Designing a minibinder against YbgF

The target is YbgF, a Tol-Pal system protein from a gammaproteobacterium, and the sequence used may be just one domain of it.

Target sequence: MELFEASRYAEALESFRELIISYPEGAYSADAYFWSGELYLVQQLFEDAREHYLVVVEKFIDHPRVADSLFKLGVLERALMNDQIANSYFSRVISEYPDTGAAELAKKSIEASNQKPN

The binder has 92 residues and starts as: NLSLKDYTEEEKKEALEMLSILKKVFGILLNSPEKIPDTQIAIMKLIGQMIDELEEIVAEVDSEKAAKLLAEVRALKKKYREKVARQEAENQ

Here is the predicted structure of the unmutated complex.
Amino acid sequence: MELFEASRYAEALESFRELIISYPEGAYSADAYFWSGELYLVQQLFEDAREHYLVVVEKFIDHPRVADSLFKLGVLERALMNDQIANSYFSRVISEYPDTGAAELAKKSIEASNQKPN
Amino acid sequence: NLSLKDYTEEEKKEALEMLSILKKVFGILLNSPEKIPDTQIAIMKLIGQMIDELEEIVAEVDSEKAAKLLAEVRALKKKYREKVARQEAENQ
């Protein structure tokens, strides 16, 4: 990743921060946290990505992005080899948001992690 | 609340700000690599869906700023479709 690209991501992230400051519980604040998490994830900045997804899950409880954020937290934790934590997130998506695409992906992710004998 | 079908001035202002940011993000992702990776295409598709929703609200804003933003968004979406199509042709 070049310095030029890193500075453009930082500019976009700062724009989301400014929107969140202006509308801390606005119609798009949960989305701003989610997209910030995605931009951090693209850069492989896992701790920053986790932090932003967690804000969606913990602060915006009734928002549609919660299911997406729980799934992304599961994916992120599995990438960090934290399989028990990852499966806990996937199970939450499945139990709390059963009729979502995120829940379907979470089911597949748990089945994959149950390893198998080939 | 639909009194409707009409958005409040605060909703319009917030939507206009969010659309401006998403346009910027979409442009950054579109121009960042010479070839857009599959994982980034998925992200851009999700941003595009939200952009489509915001365009509907911003279309209710009667201002030059809103009209210019909508035109810029439309142009970026066209560039994206052209770039993806070019990538697919090169891969085949």

The site is largely helical. It includes the target's aromatic F16, F34 and W35, the aliphatic L19 and L39, and charged residues such as R8, D31 and R65, along with a loop carrying Y23, G26, A27 and Y28. The binder faces it with its first and second helices. Nothing here has been measured: all structures and effects on binding are computed. Each candidate is made from the best design so far and compared with it.

The first candidate combines A15S and I47M. The binder's A15, in the first helix, only grazes the target's Y28, while I47, in the second, rests against the target's W35. Is predicted binding weaker or stronger? Stronger, and both mutations are carried forward. The serine hydrogen bonds to Y28, the methionine stays on W35, and the binder's L46 now reaches the target's F34. A new polar contact or a more flexible fit against the tryptophan could be responsible, but the two arrive together, so neither can take the credit.

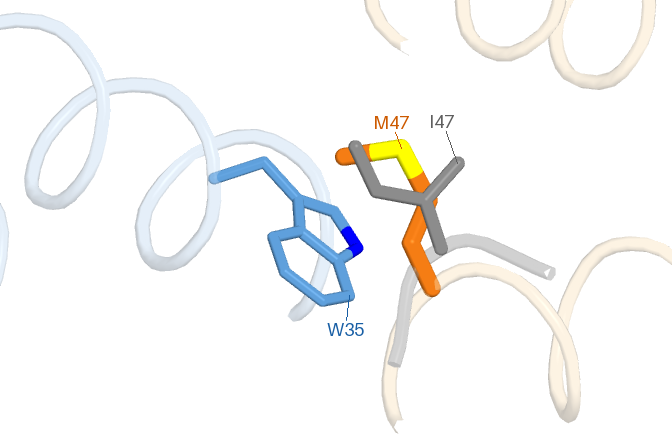
I47M beside the target's W35, with the old side chain in gray, the new one in orange and the target in blue. These views use one predicted model apiece and draw its polar contacts as dashes; the discussion ignores those that don't recur across predictions.

The binder's K13, in the first helix, just brushes the target's Y23. What does K13R do to predicted affinity? It leaves it about unchanged, and lysine stays. Arginine is just as loosely associated with Y23, so exchanging one long, positive side chain for another probably matters little at this edge of the site.

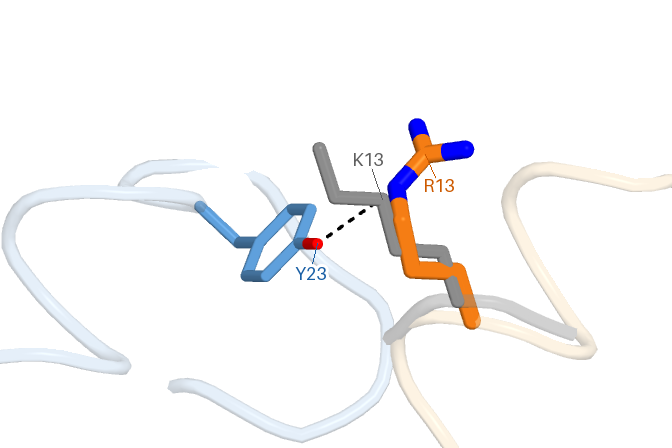
K13R near the target's Y23.

Further along that helix, M18 nestles among the target's F16, L19, Y28 and D31. Is any binding penalty predicted for M18H? Yes, a large one. Histidine touches L19, Y23 and Y28 but leaves F16 and D31. The binder's I21 also loses F16, and its K24 loses a hydrogen bond to the target's S15, outweighing, it seems, new contacts at the binder's I28 and L29. A rigid, polar ring probably cannot fill this mostly hydrophobic space as methionine does.

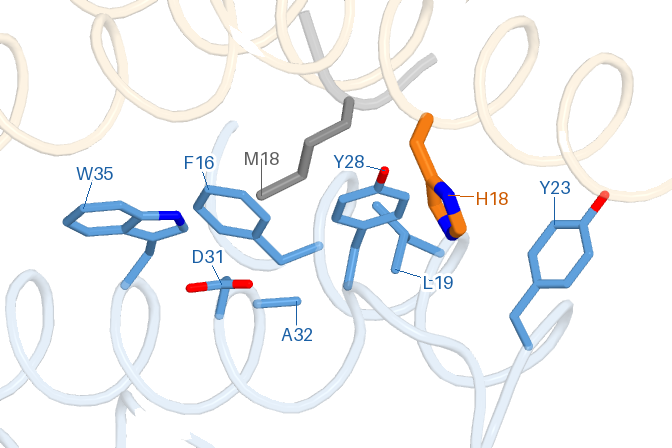
M18H among the target's F16, L19, Y23, Y28 and D31.

In the binder's second helix, L54 leans on the target's Y28. Does L54F make the binder less effective in the model? Yes, far less. Phenylalanine still meets Y28, and the binder's I28 gains contact with the target's E11, but hydrogen bonds vanish between the binder's E14 and the backbone of the target's A27, and between the binder's S15 and Y28. The larger ring may disturb how the target's loop sits against the first helix.

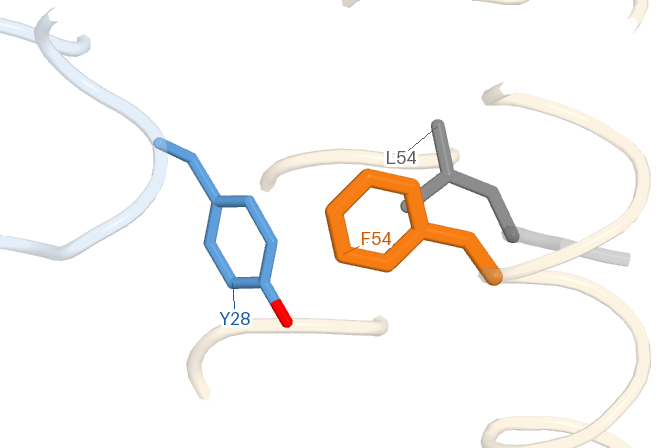
L54F next to the target's Y28.

The binder's V25, in the first helix, lies against the target's F16 and L39. If you tried V25Y, what would you anticipate for binding? The prediction is a decline. Tyrosine keeps both partners and adds the target's W35, so the contacts alone do not explain the result. A bulky ring with a hydroxyl may simply suit this greasy patch less well than compact valine.

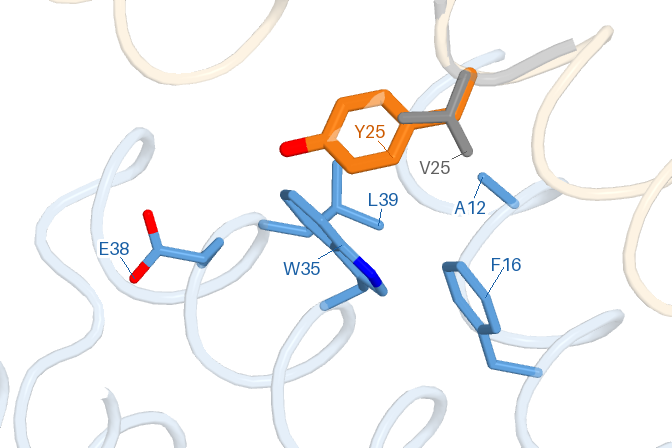
V25Y with the target's F16, W35 and L39.

The next candidate pairs E14T with L46Y. The binder's E14 runs along the target's loop, touching Y23, G26, A27 and Y28 and hydrogen bonding to the backbone of A27 and Y28. Its L46, in the second helix, sits on the target's F34 and W35. How would a binder carrying both fare? It is predicted to do worse. The shorter threonine touches only Y23 and Y28 and makes no backbone hydrogen bonds, while the tyrosine keeps F34 and W35 and hydrogen bonds to the target's D68. Losing the hold on the loop is a plausible cause, though the tyrosine could also contribute.

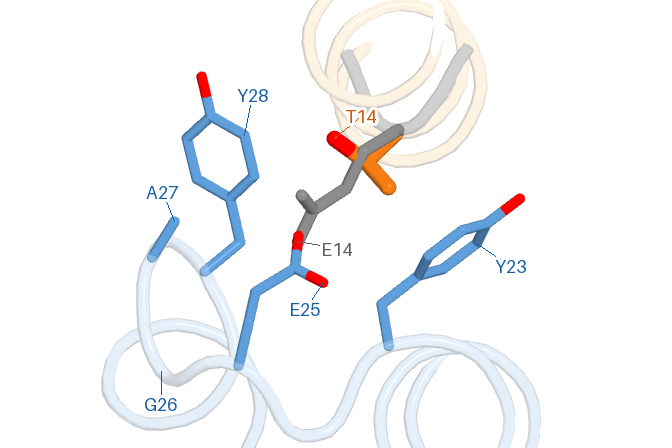
E14T along the target's Y23, G26, A27 and Y28.

Now take K24E with M47Y. The binder's K24 forms a salt bridge with the target's E11 and a hydrogen bond with the target's S15, and M47 rests on the target's W35. Weaker or stronger? Neither, by prediction, and the pair is not kept. Glutamate gives up both polar links and only skims the target's R8, whereas tyrosine spreads across the target's F34, W35 and R65. Several hydrophobic contacts elsewhere come and go. A gain may offset a loss, or both mutations may matter little.

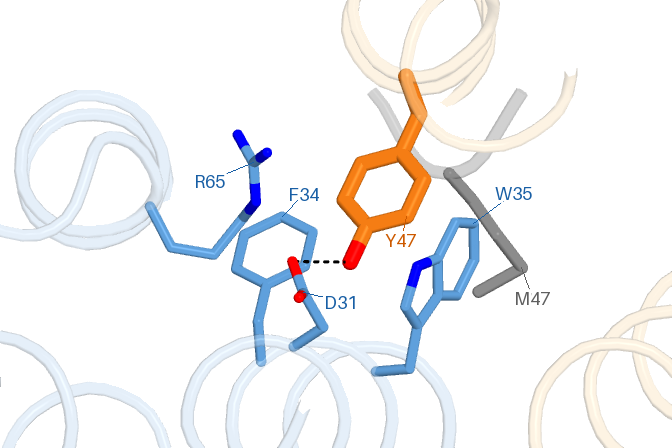
M47Y with the target's F34, W35 and R65, the old binder overlaid on the new pose.

The binder's S15 hydrogen bonds to the target's Y28. What does S15K do to computed affinity? It lowers it. Lysine also hydrogen bonds to Y28 and lies along it, but the binder's L46 loses the target's F34. Evidently a hydrogen bond here is not enough in itself. The long, charged side chain may shift the fit, though the contacts give no firm reason.

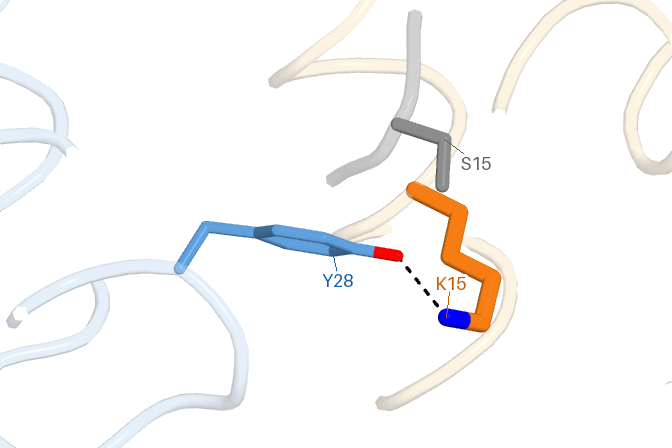
S15K beside the target's Y28.

Return to the binder's L54, which rests against the target's Y28. Does the model show any penalty from L54K? Yes, a heavy one. Lysine still touches Y28, so the loss is not apparent from the contacts. Taken with L54F, the result suggests that this spot prefers leucine's size and nonpolar shape to either a ring or a charge.

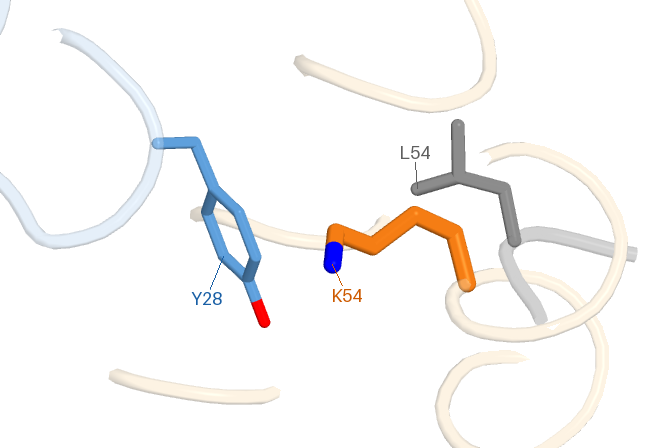
L54K next to the target's Y28.

The binder's M18 is surrounded by the target's F16, L19, Y28 and D31. Does M18S render the binder less effective? Yes, predicted binding is weaker. Serine reaches only Y28, probably leaving a gap where methionine covered F16 and L19. The cost is smaller than with histidine, perhaps because unfilled space is easier to tolerate than an ill-fitting polar ring.

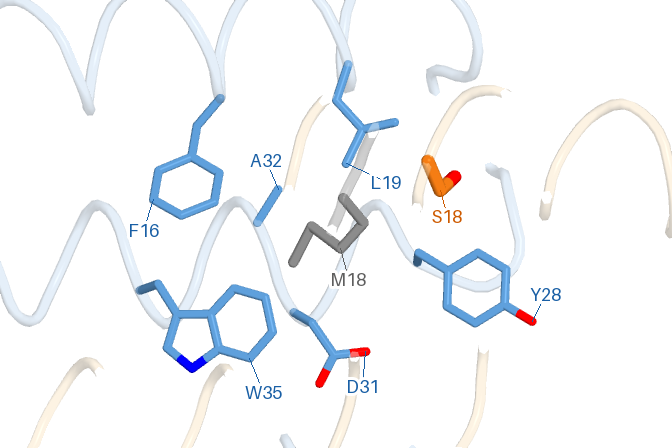
M18S among the target's F16, L19, Y28 and D31.

Another candidate makes S15E and L22D, both in the first helix. The binder's S15 hydrogen bonds to the target's Y28, and L22 is tucked against the target's F16 and W35. What would you anticipate? A steep decline is predicted, and the model can no longer place the binder reliably, so no new contacts can be read. Burying aspartate's charge against aromatic rings is typically costly and is the likelier culprit, but its effect cannot be separated from the glutamate's.

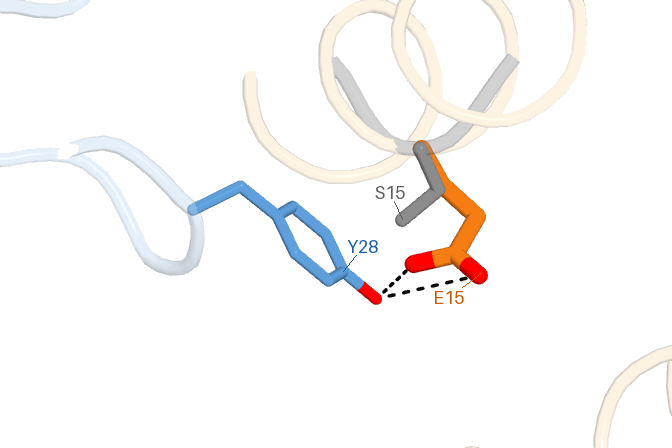
S15E with the target's Y28.

The binder's N31, late in the first helix, has no lasting contact with the target. Were the binder to carry N31D, how would it fare? Better, in the prediction, and this becomes the best design so far. The new aspartate forms a salt bridge with the target's R8. It is nearly the same size as asparagine, so it probably adds a favorable charge pair at the rim without disturbing the packing.

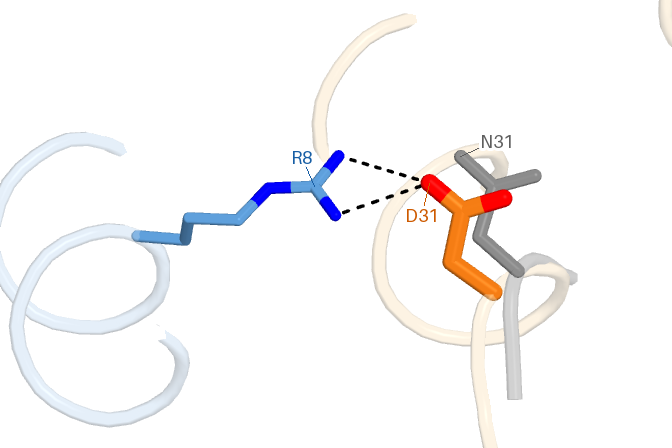
N31D near the target's R8.

S15A and M47I together restore the starting residues at the binder's positions 15 and 47, where serine hydrogen bonds to the target's Y28 and methionine lies on the target's W35. Is modelled binding weaker or stronger? Weaker, so serine and methionine stay. Alanine hardly reaches Y28, while isoleucine still meets W35. This supports the pair's value even with N31D present, but again does not show which member matters.

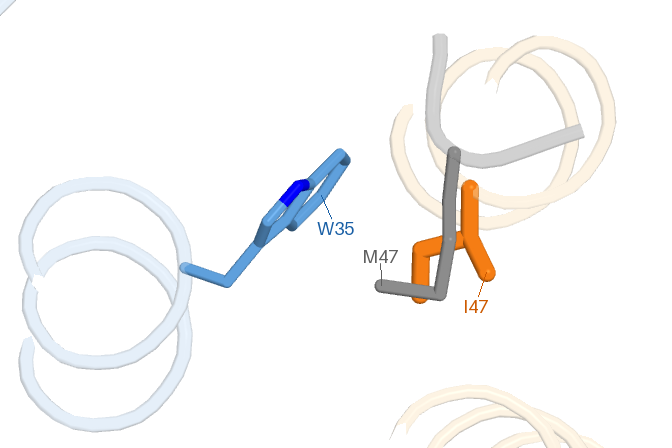
M47I beside the target's W35.

In the second helix, the binder's M50 contacts the target's Y28, D31 and W35. What does M50Q do to predicted affinity? It raises it, and the mutation is carried forward. Glutamine leaves Y28, stays against the target's D31, and hydrogen bonds to that residue, W35 and R65. Its amide can both donate and accept hydrogen bonds, which likely suits this polar cluster better than methionine does at a similar length.

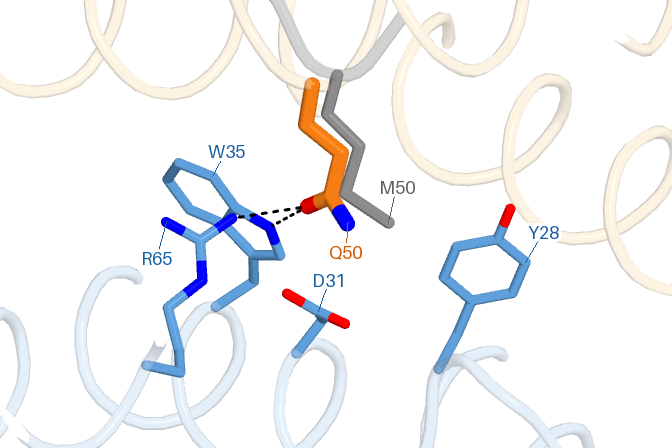
M50Q among the target's Y28, D31, W35 and R65.

Consider S15Y with I28V. The binder's S15 hydrogen bonds to the target's Y28, and its I28 sits against the target's R8 and Y9. Is any penalty predicted? None, and no bonus either, so the pair is set aside. Tyrosine lies against Y28 without the hydrogen bond, and valine keeps R8 and Y9. The binder's E17 loses the target's Y23, but both E17 and I21 gain the target's L19. Packing may make up for the lost hydrogen bonds, so the serine's bond does not look indispensable.

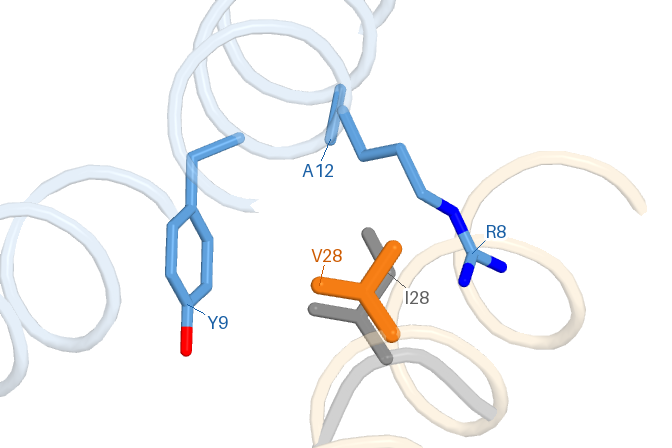
I28V with the target's R8, Y9 and A12.

The binder's E17, in the first helix, touches the target's Y23 and hydrogen bonds to it. Does E17F make the binder less effective? No, it is predicted to be about equally effective, and glutamate stays. Phenylalanine lies against the target's E18, L19 and Y23, and the binder's I21 gains L19. The added packing seems roughly to balance the lost hydrogen bond.

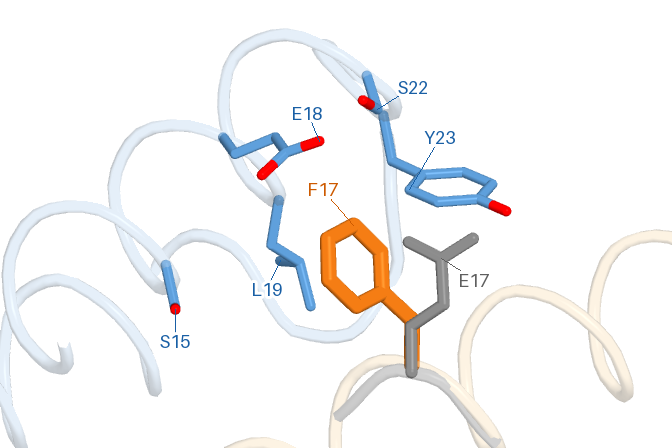
E17F beside the target's E18, L19 and Y23.

The best design overall carries A15S, N31D, I47M and M50Q. Its predicted binding is far better than that of the starting design, and its interface is modelled with confidence.

Final sequence: NLSLKDYTEEEKKESLEMLSILKKVFGILLDSPEKIPDTQIAIMKLMGQQIDELEEIVAEVDSEKAAKLLAEVRALKKKYREKVARQEAENQ

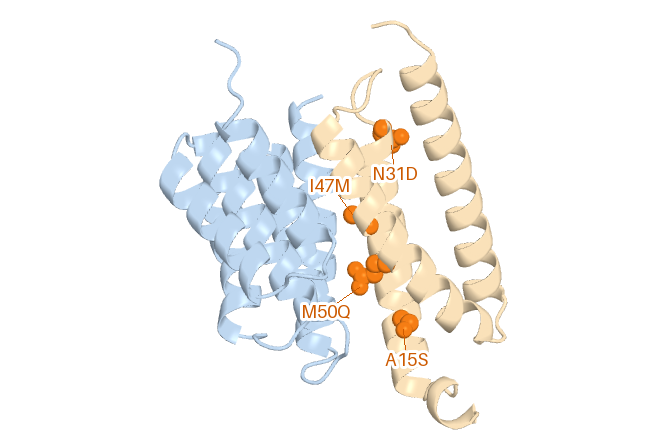
The final complex, with the target in pale blue, the binder in pale orange and side chains that differ from the start as orange spheres.

The predictions favor a binder with a well-fitted hydrophobic center: methionine at 18 against the target's F16, L19 and Y28, valine at 25 against F16 and L39, and leucine at 54 against Y28. Around it, they favor aspartate at the binder's position 31 to pair with the target's R8, and glutamine at 50 to hydrogen bond with the target's D31, W35 and R65. Serine at 15 and methionine at 47 are favored as a pair. The binder's E14 on the target's loop backbone and L22 on F16 and W35 also look worth keeping, although each is changed only alongside another mutation. Positions 13 and 17 appear more forgiving.

The predictions disfavor rings at the binder's positions 18, 25 and 54, a small polar residue at 18, lysine at 15 or 54, and acidic residues at 15 and 22 together. Extra contacts alone do not ensure better predicted binding here, and the side chain's shape and polarity need to match the surface it meets.